# Reading a nanobody interface on a PTS subunit IIA

The surface in question belongs to PTS sugar transporter subunit IIA from Cetobacterium. It combines helices and loops, with hydrophobic side chains lying among charged ones. The binder is a 115-residue nanobody.

Target sequence: MFKIIVSGHGEFASAIEKTLEYIIGKQENIDYINFNNGMGIKELEERYIESVLKNEDRETLFLTDLAGGTPFSTAVTLSQSMKDIYVLGGINIPTILAAIEYRDQESLEKTVGDIINHGKESIVTFQKKELNDNFQNDDGI

Starting nanobody: QVQLQESGGGLVQPGGSLRLSCAASGSADNTGFEGWYRQPPGKQREWVATINNTERTIYADSVKGRFAISRDNAKNTVYLQMNDLKPEDTAVYYCNAIGPISNSWGQGTQVTVSS

Predicted structure:
């Protein structure tokens, strides 16, 4: 089971934690780390390192709110110094649900592409002319 | 491939001190993180302290203020200075080195804190 770290600006991570608990109950081996007002990059990095190191010998997936934002960039820097760290930016709830589904079945190296694809394909719009077909082709939460 | 060998474990009374050493040999990633983990009797292995390639240090809350990690690059050795030892610090202590492409473990050294 690979480690999941959800992180983002403000209360993004804590709000995701409450949302996931509501939808699917409490999940193990997921840490939620907010980048709060007044927190420096050095403190954020220390919290990431502590979270990763608590699960030695496991792959780690960072799920961050904004590609290129401070949470994303801090995790990317860490991934360049430690093996088996993967970083996503711009995630949504389906991305996280896919990560939880796959983490018990497959290695992160083999599944990260599918997790990304689930997140991207989950973004849909309502179209009057094609109502029924578009919604039925959406993800499989 | 890097090989790690711990030393400096032993029996000590509460309030005492020990210094653990972790000597590295072989080919290693020169960037990354080196650190210490411990496995208390009947418990899962837990993280203790880490030092990175710029000598920044971080500690688990349970050991902050009592333990200090350091590195001697000339000797290729990482140290854990353990002060004010408590019975709950009794564990097998493992050295670990994590780089961009490798994750290496030592064989462990026993620390026993007994009143």
């Amino acid at each position: 089971m690979f480690k999941i770290i959800v992180s983002g600006h403000g209360e993004f991570a804590s709000a995701i934690e409450k949302t996931l608990e509501y939808i699917i109950g409490k999940q193990e081996n997921i840490d939620y780390i907010n980048f709060n007002n007044g927190m420096g990059i050095k403190e954020l990095e220390e919290r990431y390192i502590e979270s990763v190191l608590k699960n030695e010998d496991r792959e780690t997936l960072f799920l961050t709110d904004l590609a290129g934002g401070t949470p994303f960039s801090t995790a990317v820097t860490l991934s360049q110094s430690m093996k088996d760290i993967y970083v996503l930016g711009g995630i949504n709830i389906p991305t996280i649900l896919a990560a939880i589904e796959y983490r018990d079945q497959e290695s992160l190296e083999k599944t990260v592409g599918d997790i990304i694809n689930h997140g991207k394909e989950s973004i849909v719009t309502f179209q009057k002319k094609e109502l029924n077909d578009n919604f039925q082709n959406d993800d499989g939460i | 491939q890097v090989q790690l060998q711990e030393s400096g474990g032993g029996l000590v009374q509460p309030g005492g001190s020990l210094r653990l050493s972790c000597a590295a040999s072989g080919s290693a990633d020169n960037t990354g993180f080196e650190g210490w983990y411990r496995q208390p009797p009947g418990k899962q292995r837990e993280w203790v302290a880490t030092i990175n390639n710029t000598e920044r240090t971080i500690y688990a809350d349970s050991v902050k203020g009592r333990f200090a990690i350091s590195r001697d690059n000339a000797k290729n050795t990482v140290y854990l200075q353990m002060n004010d030892l408590k019975p709950e610090d009794t564990a097998v202590y493992y050295c670990n080195a994590i780089g961009p492409i490798s994750n290496s473990w030592g064989q462990g050294t026993q620390v026993t804190v007994s009143s």

All structures and outcomes here are computed predictions, not measurements. Numbering runs sequentially along each chain, without an antibody scheme. Every replacement is in the binder, and each variant is built on and compared with the reference, the best design so far. The first reference is the starting nanobody, which has no reliably modelled binding position.

## G32N/I58L

Problem: Say we engineer G32N into CDR1 and I58L into CDR2. Is the prediction gain, loss or no real change in binding?

Solution: A large predicted gain. A defined pose emerges, with binder N32 touching target S81 and hydrogen bonding to its backbone, while binder L58 rests against target E46 and I49. Either replacement could be responsible, and both enter the new reference.

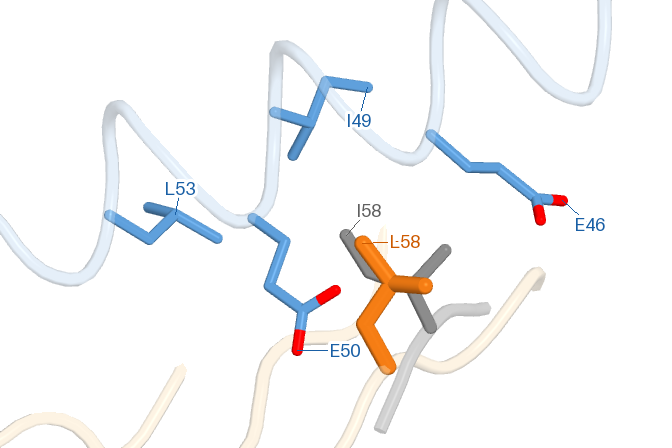
I58L is shown near target E46, I49, E50 and L53, with the old side chain gray, the new one orange and target residues blue. In every panel, a dashed line is a polar contact in that particular model; the description keeps to bonds found in a majority of the models.

## N32L/F33Q

Problem: With N32L/F33Q in CDR1, is predicted binding stronger or weaker?

Solution: Much weaker, and the pose becomes uncertain. Leucine cannot make N32's side-chain hydrogen bond to target S81. Polar glutamine replaces a ring that lay against target I49, L78 and M82, so lost hydrophobic packing is a plausible cause. The reference stands.

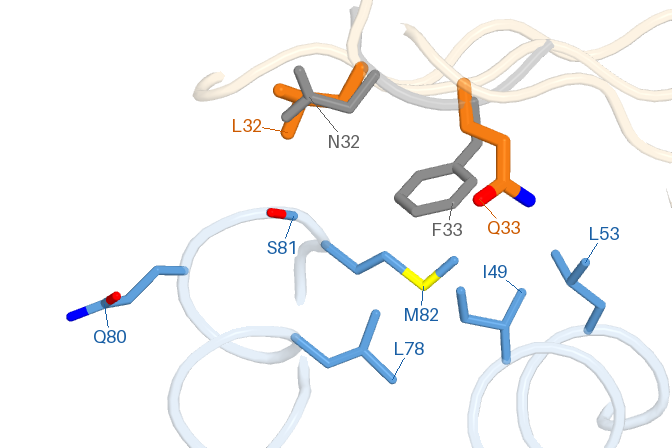
N32L/F33Q is overlaid on the earlier design's pose, near target I49, L78, S81 and M82.

## P100L/I101S

Problem: Would P100L/I101S in CDR3 be worth keeping for binding?

Solution: No, predicted binding falls sharply, leaving no dependable pose. Binder P100 only grazed target Q80 through K83, and I101 only K83. Such light contacts do not explain the collapse, and the pair is discarded.

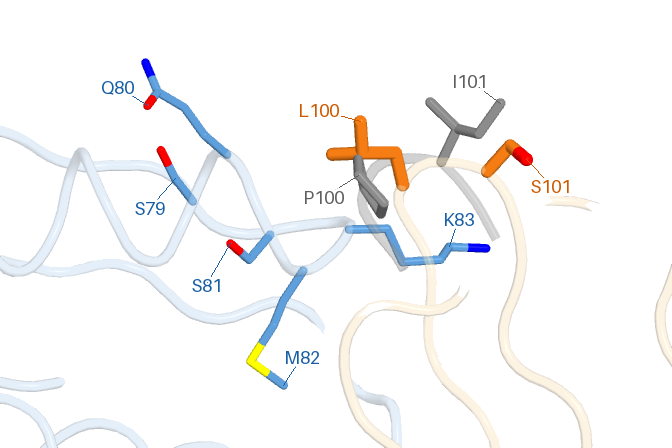
P100L/I101S is shown beside target S79 through K83.

## I98R/I101S

Problem: Suppose CDR3 receives I98R/I101S. Gain, loss or no real change?

Solution: A predicted gain, and this becomes the reference. Binder R98 keeps isoleucine's contact with target M82, adds L53 and hydrogen bonds to the backbone of E56. Arginine's long stem and polar tip plausibly suit this mixed site, while S101, like I101, merely brushes target K83. Elsewhere, binder P100 settles against target S81, and binder R56 loses its packing and salt bridge with target E46.

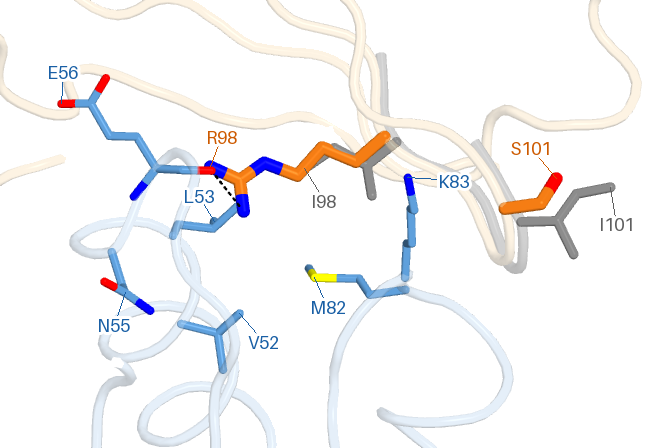
I98R/I101S is shown with target L53, E56, M82 and K83.

## N52I

Problem: Pick the word for predicted binding with N52I in CDR2: stronger or weaker?

Solution: Stronger, so N52I joins the reference. Asparagine had no lasting contact, whereas isoleucine meets target I49, probably extending the hydrophobic interface. Binder R56 regains its salt bridge with target E46. The gain comes even though binder N32 loses its hydrogen bond to target S81 and binder R98 leaves target L53.

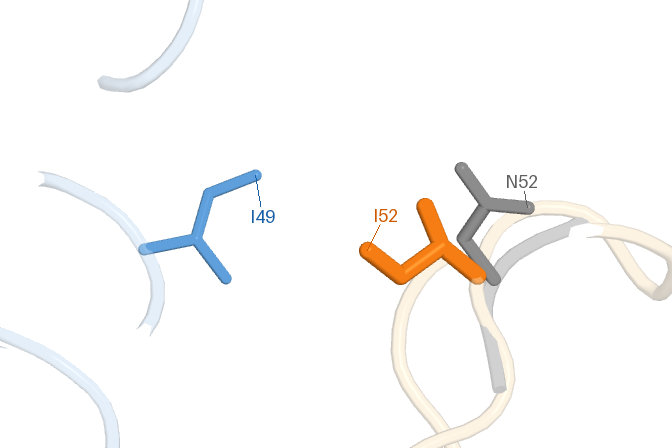
N52I is shown beside target I49.

## Y59P/S101R

Problem: Is Y59P in CDR2, together with S101R in CDR3, worth adopting?

Solution: Not especially; predicted binding barely changes, and the reference stays. Position 59 loses a faint touch on target E50, and 101 still only skims target K83, so both appear peripheral. Added contacts from binder N32 to target S81 and binder L58 to target E50 bring no net benefit.

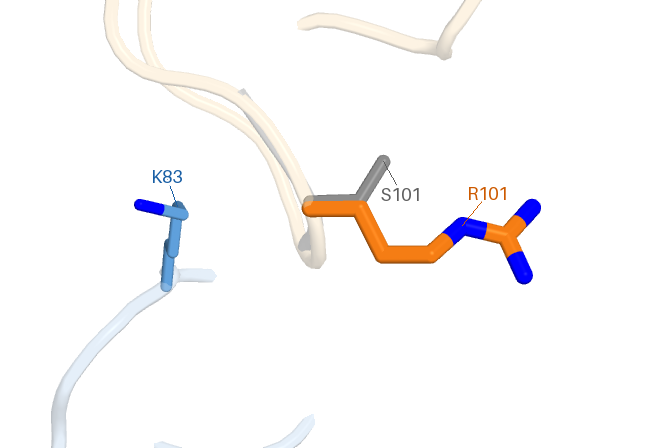
S101R is shown near target K83.

## P100K

Problem: Say we put P100K into CDR3. Gain, loss or no real change?

Solution: No real change is predicted, and it is not retained. Proline's packing on target S81 gives way to a hydrogen bond between the two backbones, where lysine offers an amide hydrogen that proline lacks. Losing the salt bridge from binder R56 to target E46 may offset this.

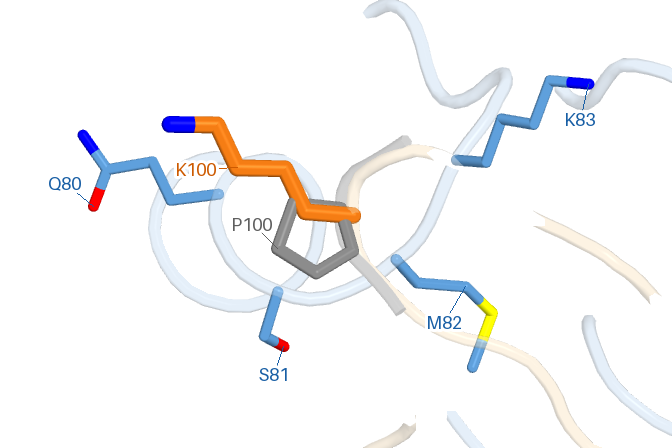
P100K is shown beside target Q80 through K83.

## F33S/S102V

Problem: Does F33S in CDR1 with S102V in CDR3 make modelled binding stronger or weaker?

Solution: Weaker, so the reference holds. Binder F33 covered target I49, L78, S81 and M82, whereas little serine scarcely reaches M82. Binder R98 also loses its packing on target E56 and M82, although N32 recovers its hydrogen bond to target S81. Position 102 stays marginal to target K83, making the missing ring the likelier cause.

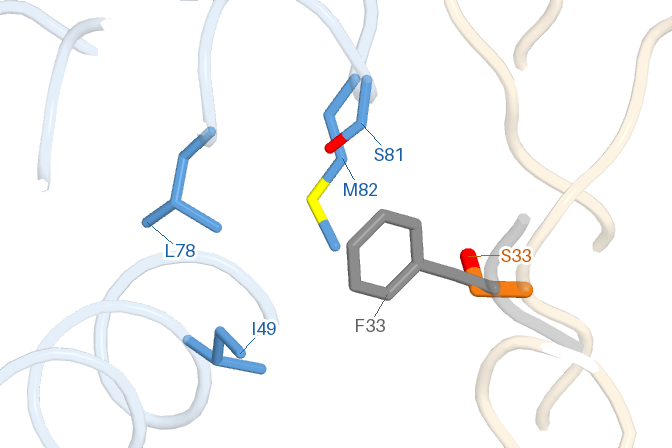
F33S is shown with target I49, L78, S81 and M82.

## G99P/P100N

Problem: Would G99P/P100N in CDR3 be worth keeping?

Solution: No, predicted binding declines. Binder G99 made a backbone hydrogen bond with target K83, which proline, rigid and unable to donate one, does not preserve. N100 only grazes target S81 and K83, where P100 pressed on S81. Binder F33, R45 and R98 also lose interactions with target L78, D57 and E56 respectively, suggesting a wider shift.

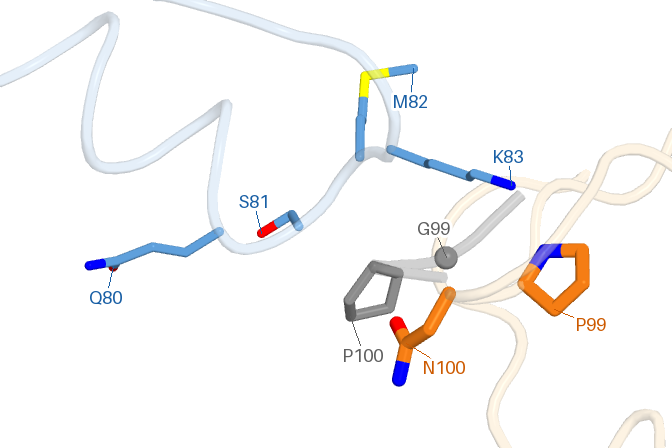
G99P/P100N is shown beside target Q80 through K83.

## N32K/I52F

Problem: Imagine N32K in CDR1 and I52F in CDR2. Gain, loss or no real change?

Solution: A large predicted loss, so neither is kept. Binder K32 sits closer against target S81 than asparagine did, and F52 still meets target I49. Binder P100 gains target Q80, while binder F33 loses target L78. The bulkier ring at 52 may displace F33, but these contacts hardly explain so large a drop.

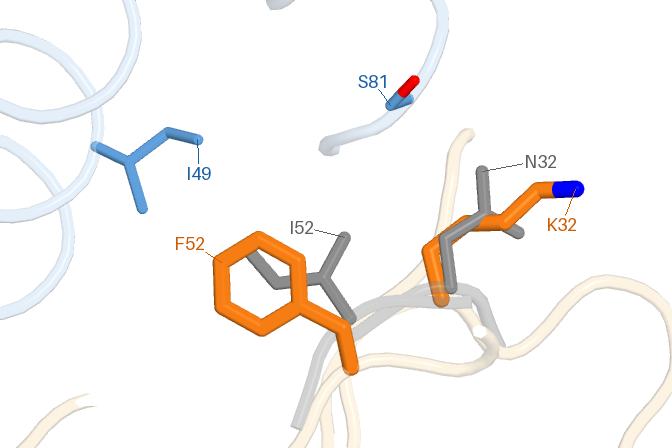
N32K/I52F is shown with target I49 and S81.

## L58E

Problem: With L58E in CDR2, is predicted binding stronger or weaker?

Solution: Weaker, and leucine stays. Its packing against target E46 and I49 is exchanged for a negative charge close to E46, and binder D61 now approaches target E50, another like-charged pair. Binder F33, R45 and R98 lose interactions with target I49, D57 and E56 respectively. Repulsion and lost packing probably both contribute.

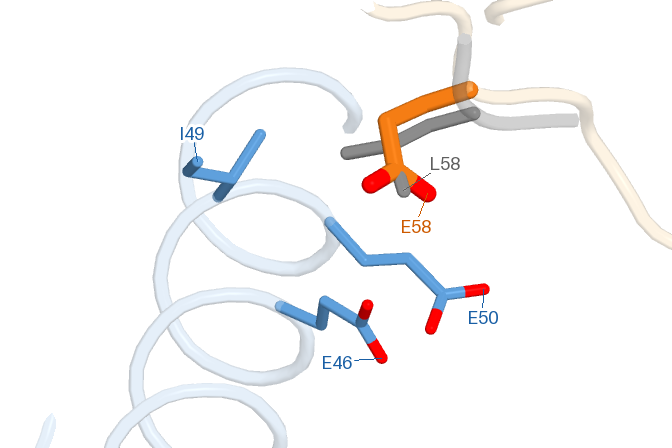
L58E is shown near target E46, I49 and E50.

## L58W/G99V

Problem: Should L58W in CDR2 and G99V in CDR3 be adopted?

Solution: No, predicted binding declines steeply. Binder W58 retains leucine's contacts with target E46 and I49. V99 loses glycine's backbone bond to target K83 and only brushes S81, M82 and K83, while binder R98 stops packing against target E56. Branched valine may distort the loop, or tryptophan may be too large; the pair cannot tell us which.

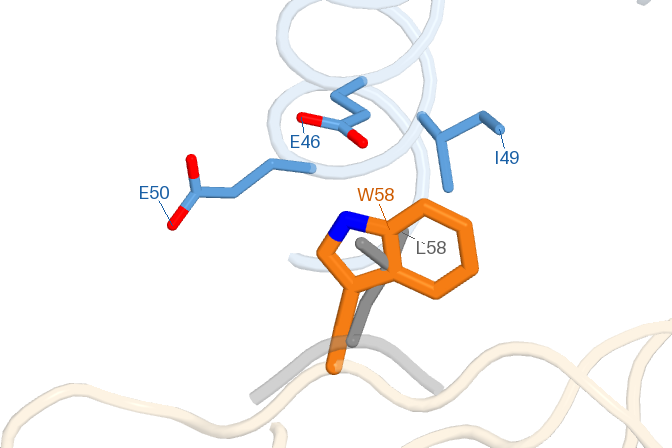
L58W is shown near target E46, I49 and E50.

## G99N/P100K

Problem: Say we engineer G99N/P100K into CDR3. Gain, loss or no real change?

Solution: No real change in predicted binding, and the reference remains. Binder N99 preserves the backbone bond to target K83, while K100 keeps contact with target S81 and adds a backbone bond there. Asparagine readily adopts glycine-like backbone shapes, which may explain why this variant fares better than those with proline or valine at 99.

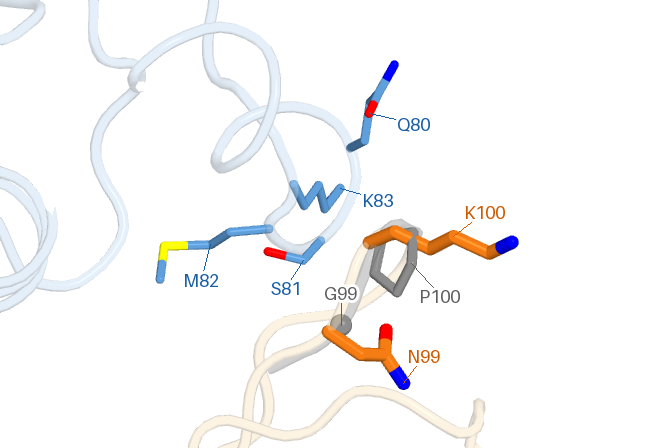
G99N/P100K is shown beside target Q80 through K83.

## T50M/S102D

Problem: Is binding predicted to be stronger or weaker with T50M in CDR2 and S102D in CDR3?

Solution: Neither; it is about equal, and the pair is dropped. Binder M50 rests on target L53 just as threonine did. D102, like serine, hardly reaches target K83, so its opposite charge yields no salt bridge.

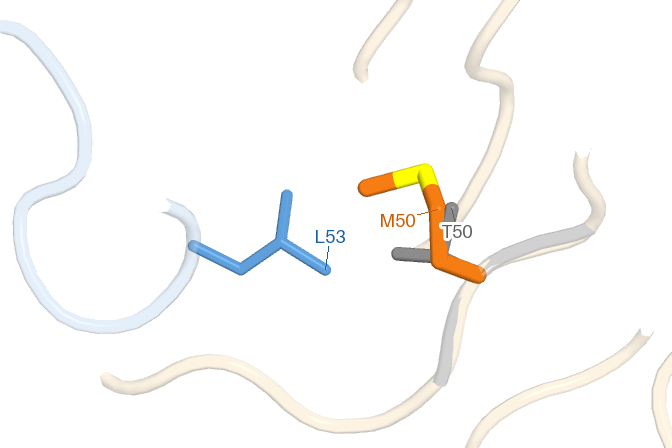
T50M is shown beside target L53.

## N32K/S102F

Problem: Would N32K in CDR1 with S102F in CDR3 be worth keeping?

Solution: Not especially; predicted binding is much the same. Binder K32 again firms up the contact with target S81, F102 stays marginal to target K83, and binder R56 loses its salt bridge to target E46. Since lysine is tolerated here, I52F is the likelier cause of the loss with N32K/I52F.

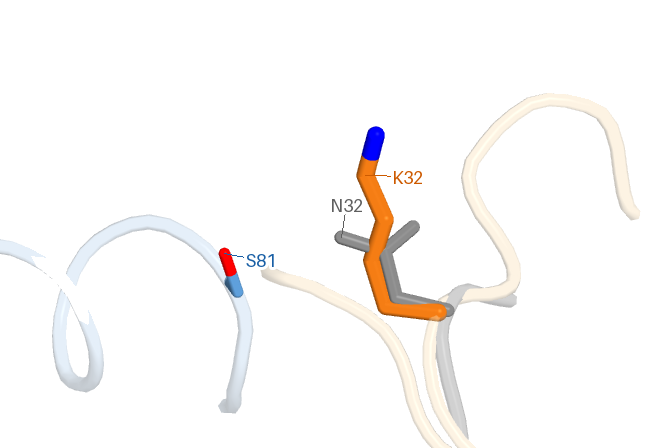
N32K is shown beside target S81.

## D29A

Problem: Suppose CDR1 receives D29A. Gain, loss or no real change?

Solution: No real change is predicted, and the reference stays. Neither aspartate nor alanine makes steady contact with the target, so removing this charge presumably matters little.

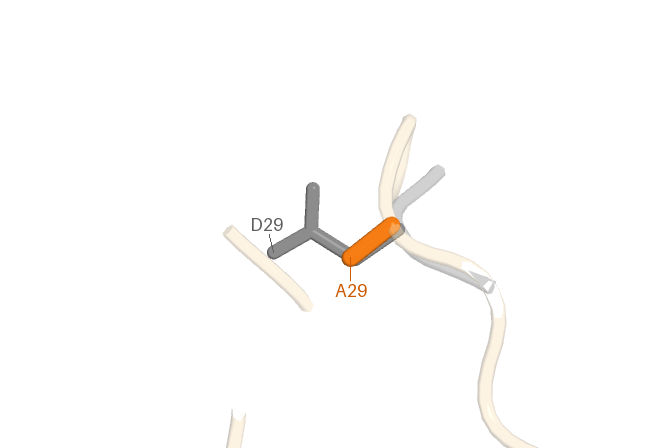
D29A is shown with no target residue close enough to draw.

## What this target wants

The best design overall carries G32N/N52I/I58L/I98R/I101S. It has a confidently modelled interface and is predicted to bind far better than the start.

Final nanobody: QVQLQESGGGLVQPGGSLRLSCAASGSADNTNFEGWYRQPPGKQREWVATIINTERTLYADSVKGRFAISRDNAKNTVYLQMNDLKPEDTAVYYCNARGPSSNSWGQGTQVTVSS

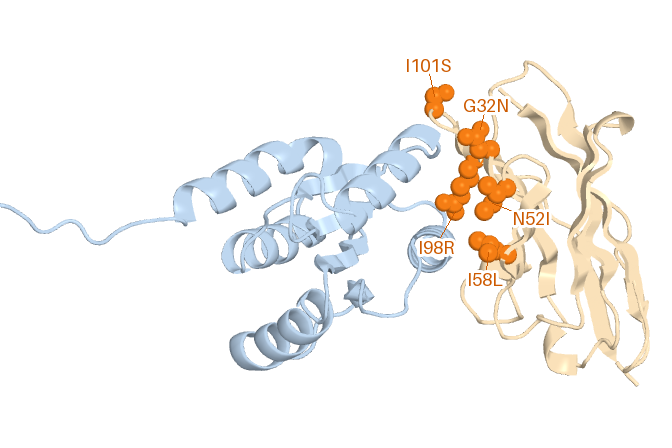
The whole final complex is shown with the target pale blue, the binder pale orange and side chains that differ from the start as orange spheres.

The predictions favor hydrophobic cover for target I49, L53, L78 and M82. An aromatic ring at binder 33 spans I49, L78 and M82, while medium-sized aliphatic residues, binder I52 and L58, flank I49. Binder Y37, W47 and T50 cover L53.

Around that core, they favor positive and hydrogen-bonding partners for the target's acids. Binder R56 pairs with target E45 and E46, and binder R45 with target E56 and D57. Binder R98 bonds to the backbone of E56, and binder N103 and W105 bond to D57. Of these binder positions, only 98 is varied. Glycine or asparagine at binder 99 preserves the backbone bond to target K83, and proline or lysine serves at 100. Positions 29, 59, 101 and 102 appear to contribute little.

The predictions argue most directly against an acid at binder 58. With less certainty, because the replacements come in pairs, they also disfavor polar residues at 33, bulky rings at 52 or 58, proline or valine at 99, and leucine at 100.